The target was the ribosomal protein S18 acetylase RimI-like enzyme from Propionibacteriales.

Target sequence: MIIRPVRESDIESLHQNRLCGLTIDETTTLVMSAIDEEHGRDSRFLVAAEKDGGVVGMTTVKRLEHRLCRHRAELGGLVILPVARGTGLARRIVDAAGSHASDWGCSILEVSCRGGTHAEKAYIGLGFQVWGQLPGGYHDHDGLVFDEVRLWTSLPTKTP

Starting minibinder: NLDEFLEKMSPRTIIRAIKMIMKRHDFSSSEKKFIMFLLEKAEKNSDVSKKILRKILKRLLKESSKRNR

A model of the two together, with the target as the first chain:
């Protein structure tokens, strides 16, 4: 299994495995946008791909754009198929995202999640620390209300 | 969400996405000819192309949502 930037050839696997929760055409647009963005911005869409090309995990990582926040990167949409859970894959994907962020000059990696879910505990287990919680910060499509929990971890900085 | 991605995409990338979507679906011969005409026009005239290309892709994505429900 290898963790790498997304390719056009991953679109079918991402859709079939429901990693993005999108139609095939929406998945196409998302992947093509991510590939385009990699050429012009500090941003990566990372996949965990098996030897046969099957995608079993994904995340995004983006450097913050605000001129005072260029030392910060945000981890997005970390998704791992059930069959690949409990194998250390989440740590490997997050480490890869953090390595890209460090290469861009970031010293902080951030993530947000719904409070009171397994995601918060999972990120803490990966070494993230809670720095903020907004009561009722998420309203989902089913009308459920969750706190928005914000977490961070430090990244090794490159000496100027 | 998708609107934000469409705004950031280059014209060349939008064209490639449209072509990939068209290969997956059955469109009438007239629909294919019309879209391919617009894509060819957009490849040769950059001044108008991005707005037209975004409209085409948005329409295709709307139709995909209806088909894939």

Every structure and every effect on binding described here was computed, not measured.

Upon A17T+K51G in the binder, the complex was predicted to form more readily, and this variant became the baseline. In helix 2, A17 had rested against target M32, whereas the slightly larger threonine leaned on target T29. Position 51, in helix 4, had no steady contact with the target before or after. A snugger fit at 17 was a plausible explanation, but neither replacement was tested alone.

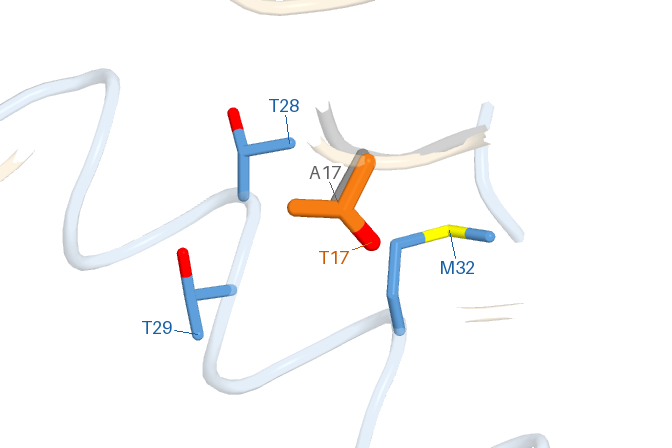
A17T near target T28, T29 and M32, with the old side chain in gray, the new one in orange and target residues in blue. Only one of the repeated predictions is pictured each time, with dashes for its possible hydrogen bonds; the description keeps to bonds found in a majority of the models.

After I21M+H25R+L57F, the binder was expected to bind more loosely, so the baseline stayed. M21 still lay against target D25, loop residue R25 replaced the histidine's hydrogen bond to that aspartate with a salt bridge, and F57 settled onto target T29. However, binder T17 and L61 both lost T29, and binder R67 lost a salt bridge to D25. The phenyl ring may have crowded its neighbors off the threonine.

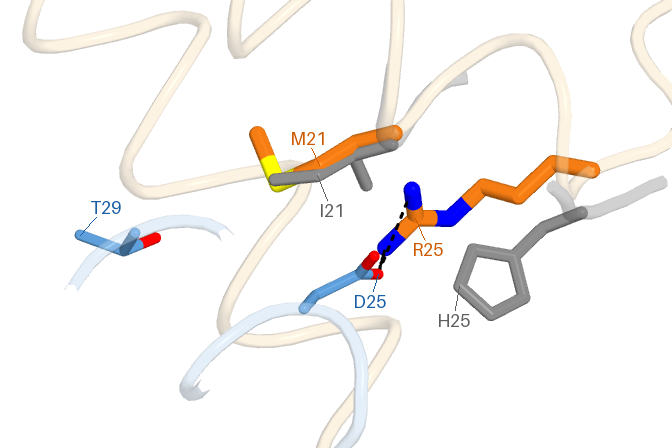
H25R and I21M, with target D25 and T29.

Applied to the baseline, M9A+R16W+I21V+S65M strongly disfavored predicted binding and was dropped. The binder could not be placed reliably, so only the old contacts offered clues. M9 had covered target T29 and S33, I21 had met target D25, and R16 had paired with target E8, a salt bridge that tryptophan cannot make. S65 had only grazed the target.

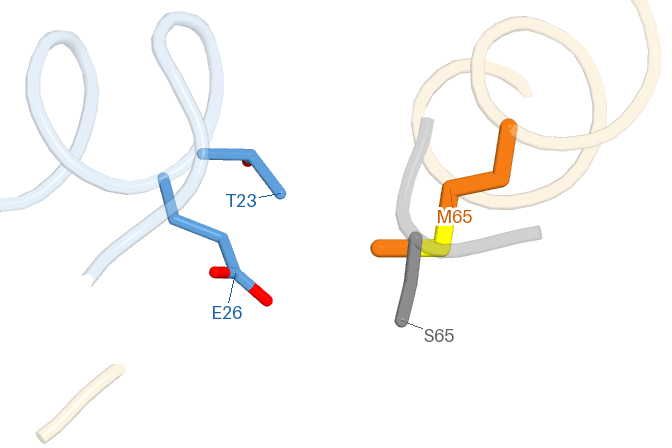
S65M beside target T23 and E26, with the variant laid onto the baseline's pose.

When F5M+T13Y+R16Y was made, the binder was predicted to bind far worse, and the baseline held. No trustworthy arrangement of the complex emerged. F5 in helix 1 had lain across target L30 and S33, while T13 and R16 in helix 2 had engaged target D36 and E8, respectively, and shared target M32. Two tyrosines a turn apart may have been too bulky for that face.

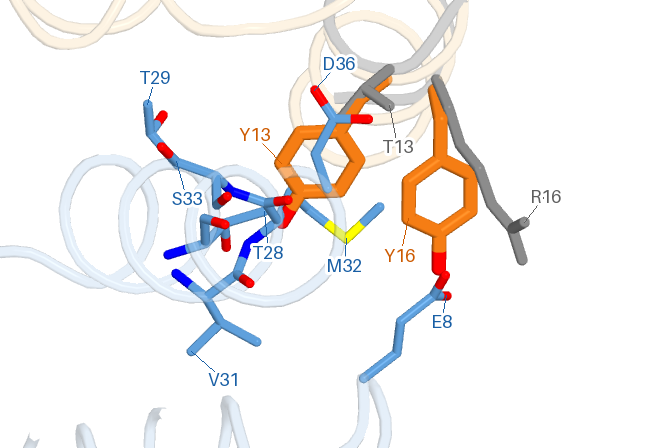
T13Y and R16Y, overlaid on the baseline's pose, near target E8, M32 and D36.

For K8F+M9Y+R16F+R67E, the computed verdict was a large loss, and the variant was discarded without yielding a dependable structure. Binder K8, R16 and R67 had formed salt bridges with target E65, E8 and D25, respectively. Removing those positive charges and adding a negative one probably suited this acidic surface poorly, though the new aromatic rings could also have interfered.

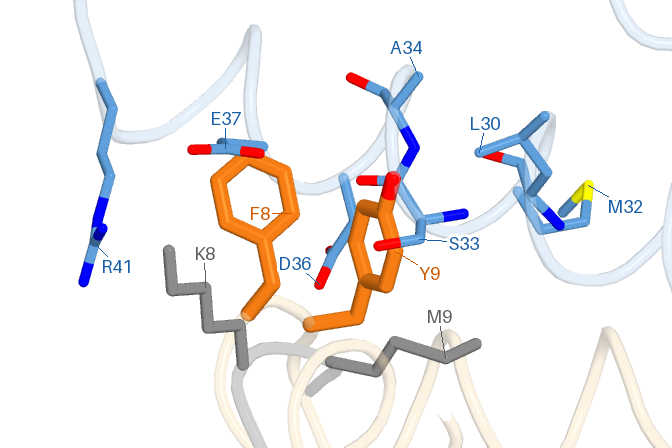
M9Y and K8F, superimposed on the baseline's pose, near target S33, D36, E37 and R41.

Upon L2K+F5L+S65L+N68L, the modelled complex formed about as readily, which left the baseline in place. K2 gained a salt bridge to target E26, and L5 kept the phenylalanine's partners, target L30 and S33, while adding T29. The leucines at 65 and 68 behaved much like the residues they replaced. Binder R67 lost its bridge to target D25, so gains and losses may have cancelled.

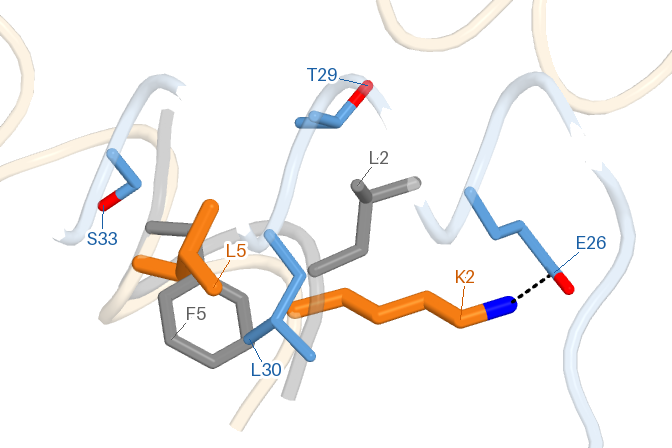
F5L and L2K, with target E26, T29, L30 and S33.

After L2M+S65K+N68A, the binder was expected to bind more tightly, and all three replacements were carried forward. L2 had only brushed target T29, but the longer methionine lay against both T29 and E26. From helix 4, K65 formed a salt bridge with that same glutamate, which serine had scarcely reached, while A68 gave up most of the contact with target T23. Engaging E26 from two helices seemed the likeliest benefit, although the contributions were not separated.

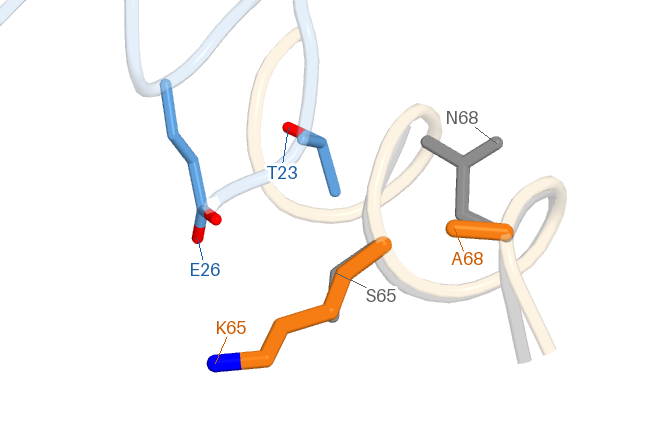
S65K and N68A, with target T23 and E26.

Applied to this new baseline, M2I+I21M+S64D+R67Q strongly disfavored modelled binding and was rejected. I2 and Q67 made no lasting contacts, and binder M9, T17 and L61 all came away from target T29. D64 still hydrogen-bonded to target T23, but it put a carboxylate beside target D25 just as the salt bridge from R67 disappeared. Repulsion there probably compounded the lost packing.

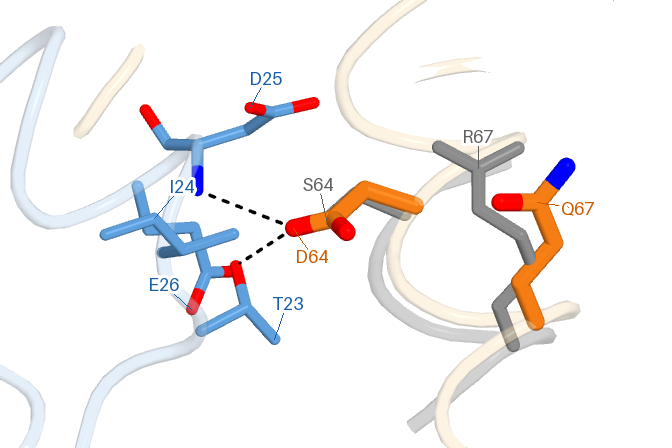
S64D and R67Q, with target T23, I24, D25 and E26.

With F5Q+T13H+L61Y+S64N in place, the binder was predicted to bind far worse, and the baseline was kept. H13 retained a hydrogen bond to target D36, and Y61 even added one to target T29. Yet Q5 hardly reached target L30 and S33, H13 left target M32, N64 lost the bond to target T23, and binder R67 lost its salt bridge. The added hydrogen bond apparently could not make up for all that.

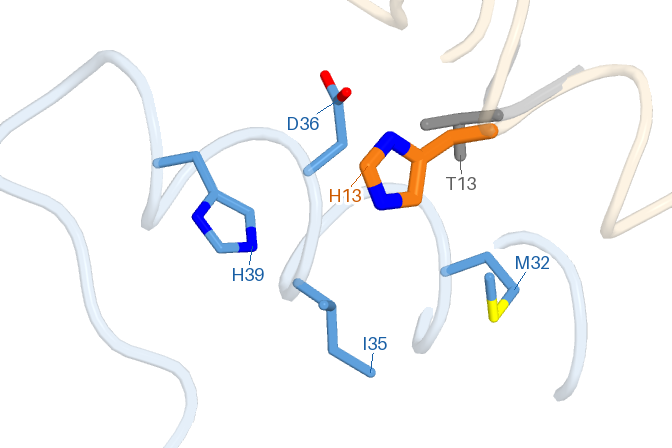
T13H among target M32, I35, D36 and H39.

The computed verdict on R24Q+L57Q+L61Q+R67M was a large loss, so it too was set aside. Q24 kept the arginine's contacts with target I24 and T28, but not its salt bridges to target E12 and D25. Binder positions 25 and 67 also let go of D25. Although Q57 hydrogen-bonded to target T29, Q61 abandoned the leucine's seat on D25, E26 and T29. Both charge pairing and nonpolar contact had suffered, and either could have mattered.

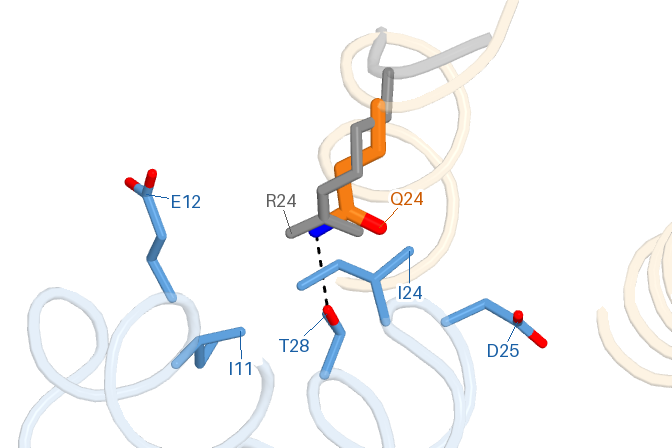
R24Q, with target I11, E12, I24, D25 and T28.

Upon S10R+T13R+R16N+R24Q, the complex was predicted to form much less readily, and the baseline stood. No reliable binding mode was found. S10 and T13 had hydrogen-bonded to target D36, while R16 and R24 had paired with target E8, E12 and D25. The net charge was unchanged, which suggested that arginines had to sit in suitable places to be useful.

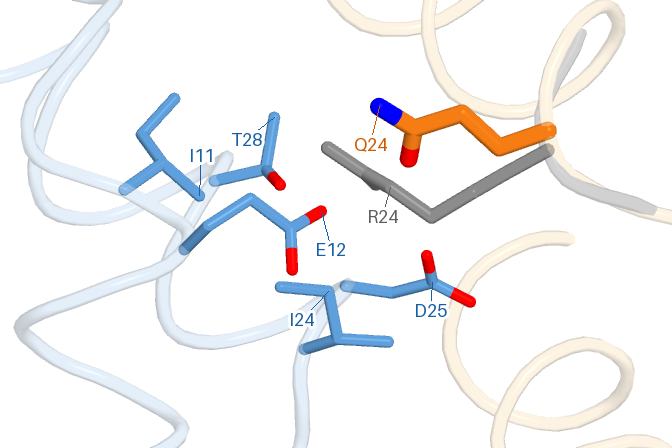
R24Q, with the variant laid onto the baseline's pose, near target E12, I24, D25 and T28.

After T13K+R16L, the binder was expected to bind more loosely, and neither replacement was kept. Both new side chains still touched target M32, but K13 lost the hydrogen bond to target D36 without forming a salt bridge, and L16 could not pair with target E8. Binder M9 also slipped off target T29. Nonpolar contact alone seemed a poor substitute for what the original pair had offered.

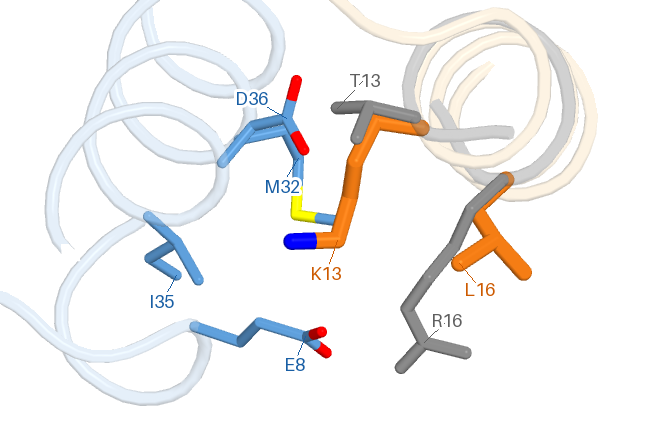
T13K and R16L, with target E8, M32, I35 and D36.

Applied to the baseline, L6V+T13A+S46P+R69Q favored predicted binding, and this variant took over as the baseline. A13 stayed against target D36 but gave up the hydrogen bond and its contact with target M32, which binder M9 and T17 now reached. Meanwhile, M9 left target T29 and binder K8 lost its bridge to target E65. V6 remained marginal, and positions 46 and 69 had no steady partners. The smaller residue at 13 may have let its neighbors close around M32, but the contacts did not fully explain the gain.

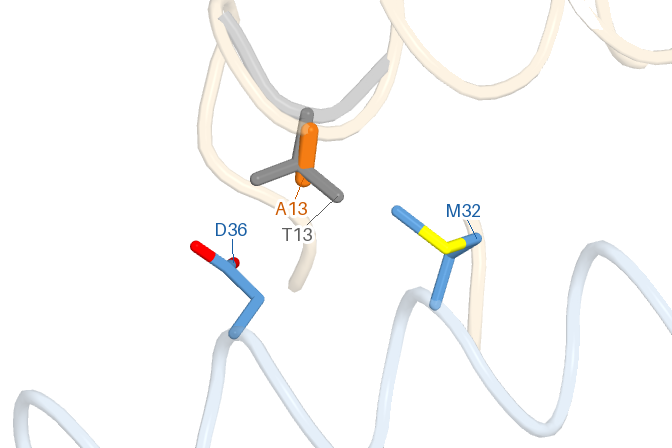
T13A beside target M32 and D36.

When A13V+M20R+R24E+L61M was made, the binder was predicted to bind worse, so the baseline remained. V13 reached target M32, and M61 preserved the leucine's contacts. R20 gained a salt bridge to target E8 but left M32, as did binder M9. The clearest suspect was E24, which forfeited all of the arginine's interactions and brought a negative charge close to target E12.

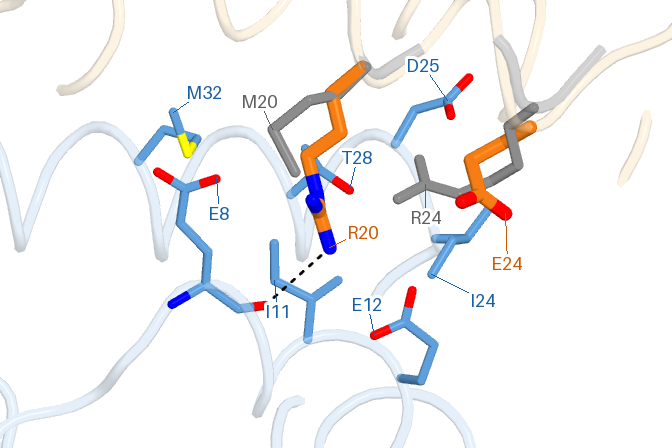
M20R and R24E, with target E8, E12, D25, T28 and M32.

For R16V+L61A+K65A, the computed verdict was a loss, and the variant was not retained. The salt bridges to target E8 and E26 went with the basic side chains, and A61 only skimmed the patch that leucine had filled. Binder R24 also lost target E12, and R67 lost target D25. New contacts from binder T17 and L57 apparently did not compensate for shortening three interface residues.

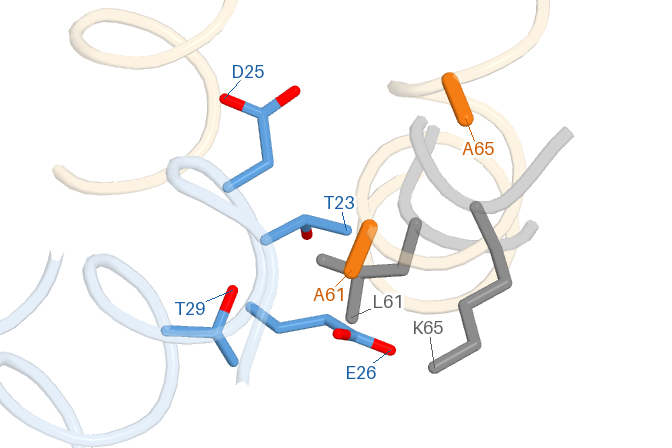
L61A and K65A, with target T23, D25, E26 and T29.

Upon I21A+L61I, the modelled complex formed less readily, and the baseline was unchanged. A21 scarcely reached target D25, while I61 held target T29 but lost D25 and E26. Nearby, binder S64 lost its hydrogen bond to target T23, and R67 lost its salt bridge. Both replacements were nonpolar, so reach and branching seemed to matter here as well as hydrophobicity.

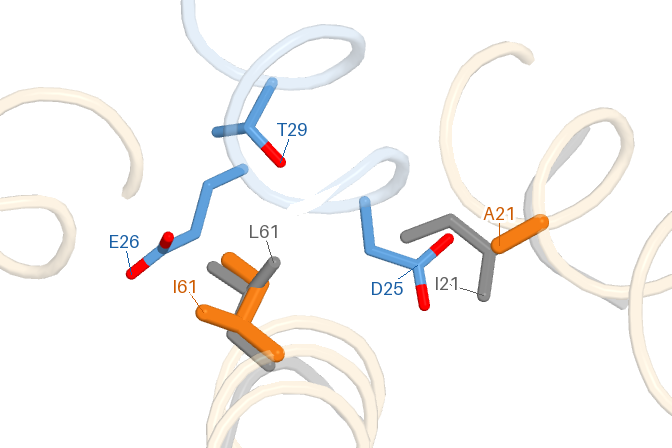
L61I and I21A, with target D25, E26 and T29.

After M9E+L61S, the binder was expected to bind far more loosely, and the variant, which could not be positioned with any certainty, was dropped. Loop residue M9 had rested on target M32 and S33, and a glutamate there would probably have sat near target D36 and E37. Serine at 61 also removed most of the leucine's nonpolar surface, so both ends of the interface may have weakened together.

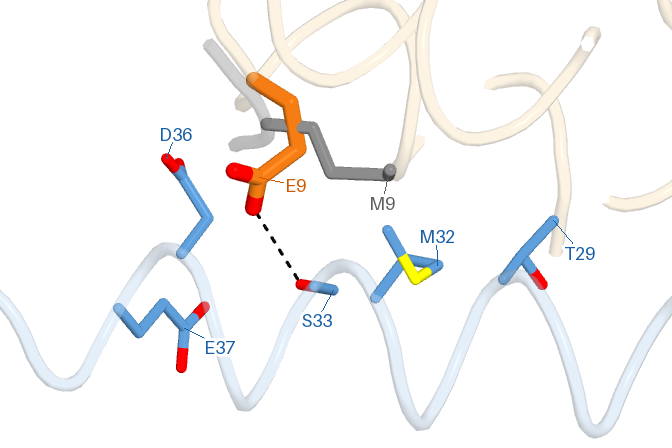
M9E, overlaid on the baseline's pose, near target M32, S33, D36 and E37.

The best design overall therefore carried L2M+L6V+T13A+A17T+S46P+K51G+S65K+N68A+R69Q. Its interface was modelled with confidence, and it was predicted to bind far better than the starting minibinder.

Final sequence: NMDEFVEKMSPRAIIRTIKMIMKRHDFSSSEKKFIMFLLEKAEKNPDVSKGILRKILKRLLKESKKRAQ

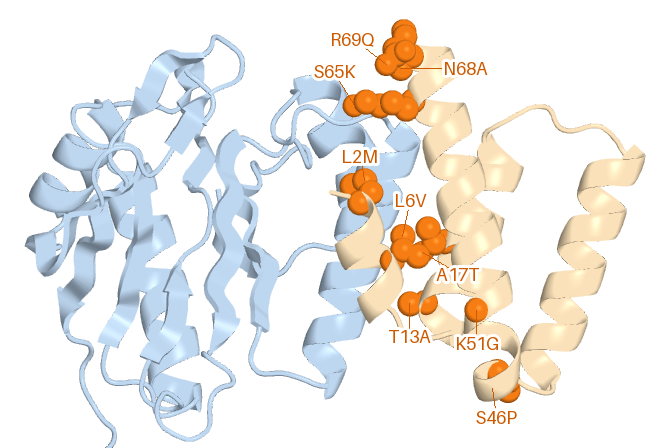
The whole final complex, with the target in pale blue, the binder in pale orange and side chains that differ from the start as orange spheres.

Taken together, the predictions favored a binder that met this target's acidic helices with well-placed positive charges: R16 for target E8, R24 for target E12 and D25, K65 for target E26, and R67 for target D25. Hydrogen bonds came from binder S10 to target D36, H25 to target D25, and S64 to target T23 and D25. Among these polar pairs, the favored design laid the nonpolar side chains of M2, F5, M9, M20, I21 and L61 along the target helix spanning D25 to S33, with small residues at binder positions 13 and 17.

Because replacements always came in groups, the preferences at single positions remained inferences. Still, every variant that replaced binder R16, I21, R24 or L61 fared worse, whereas leucine at 5 and the loss of the R67 salt bridge were tolerated in one combination. The predictions argued against bulky residues at binder position 13, against polar, shortened or differently shaped ones at 61, and against acidic ones at 9, 24, 64 or 67, close to the target's own carboxylates.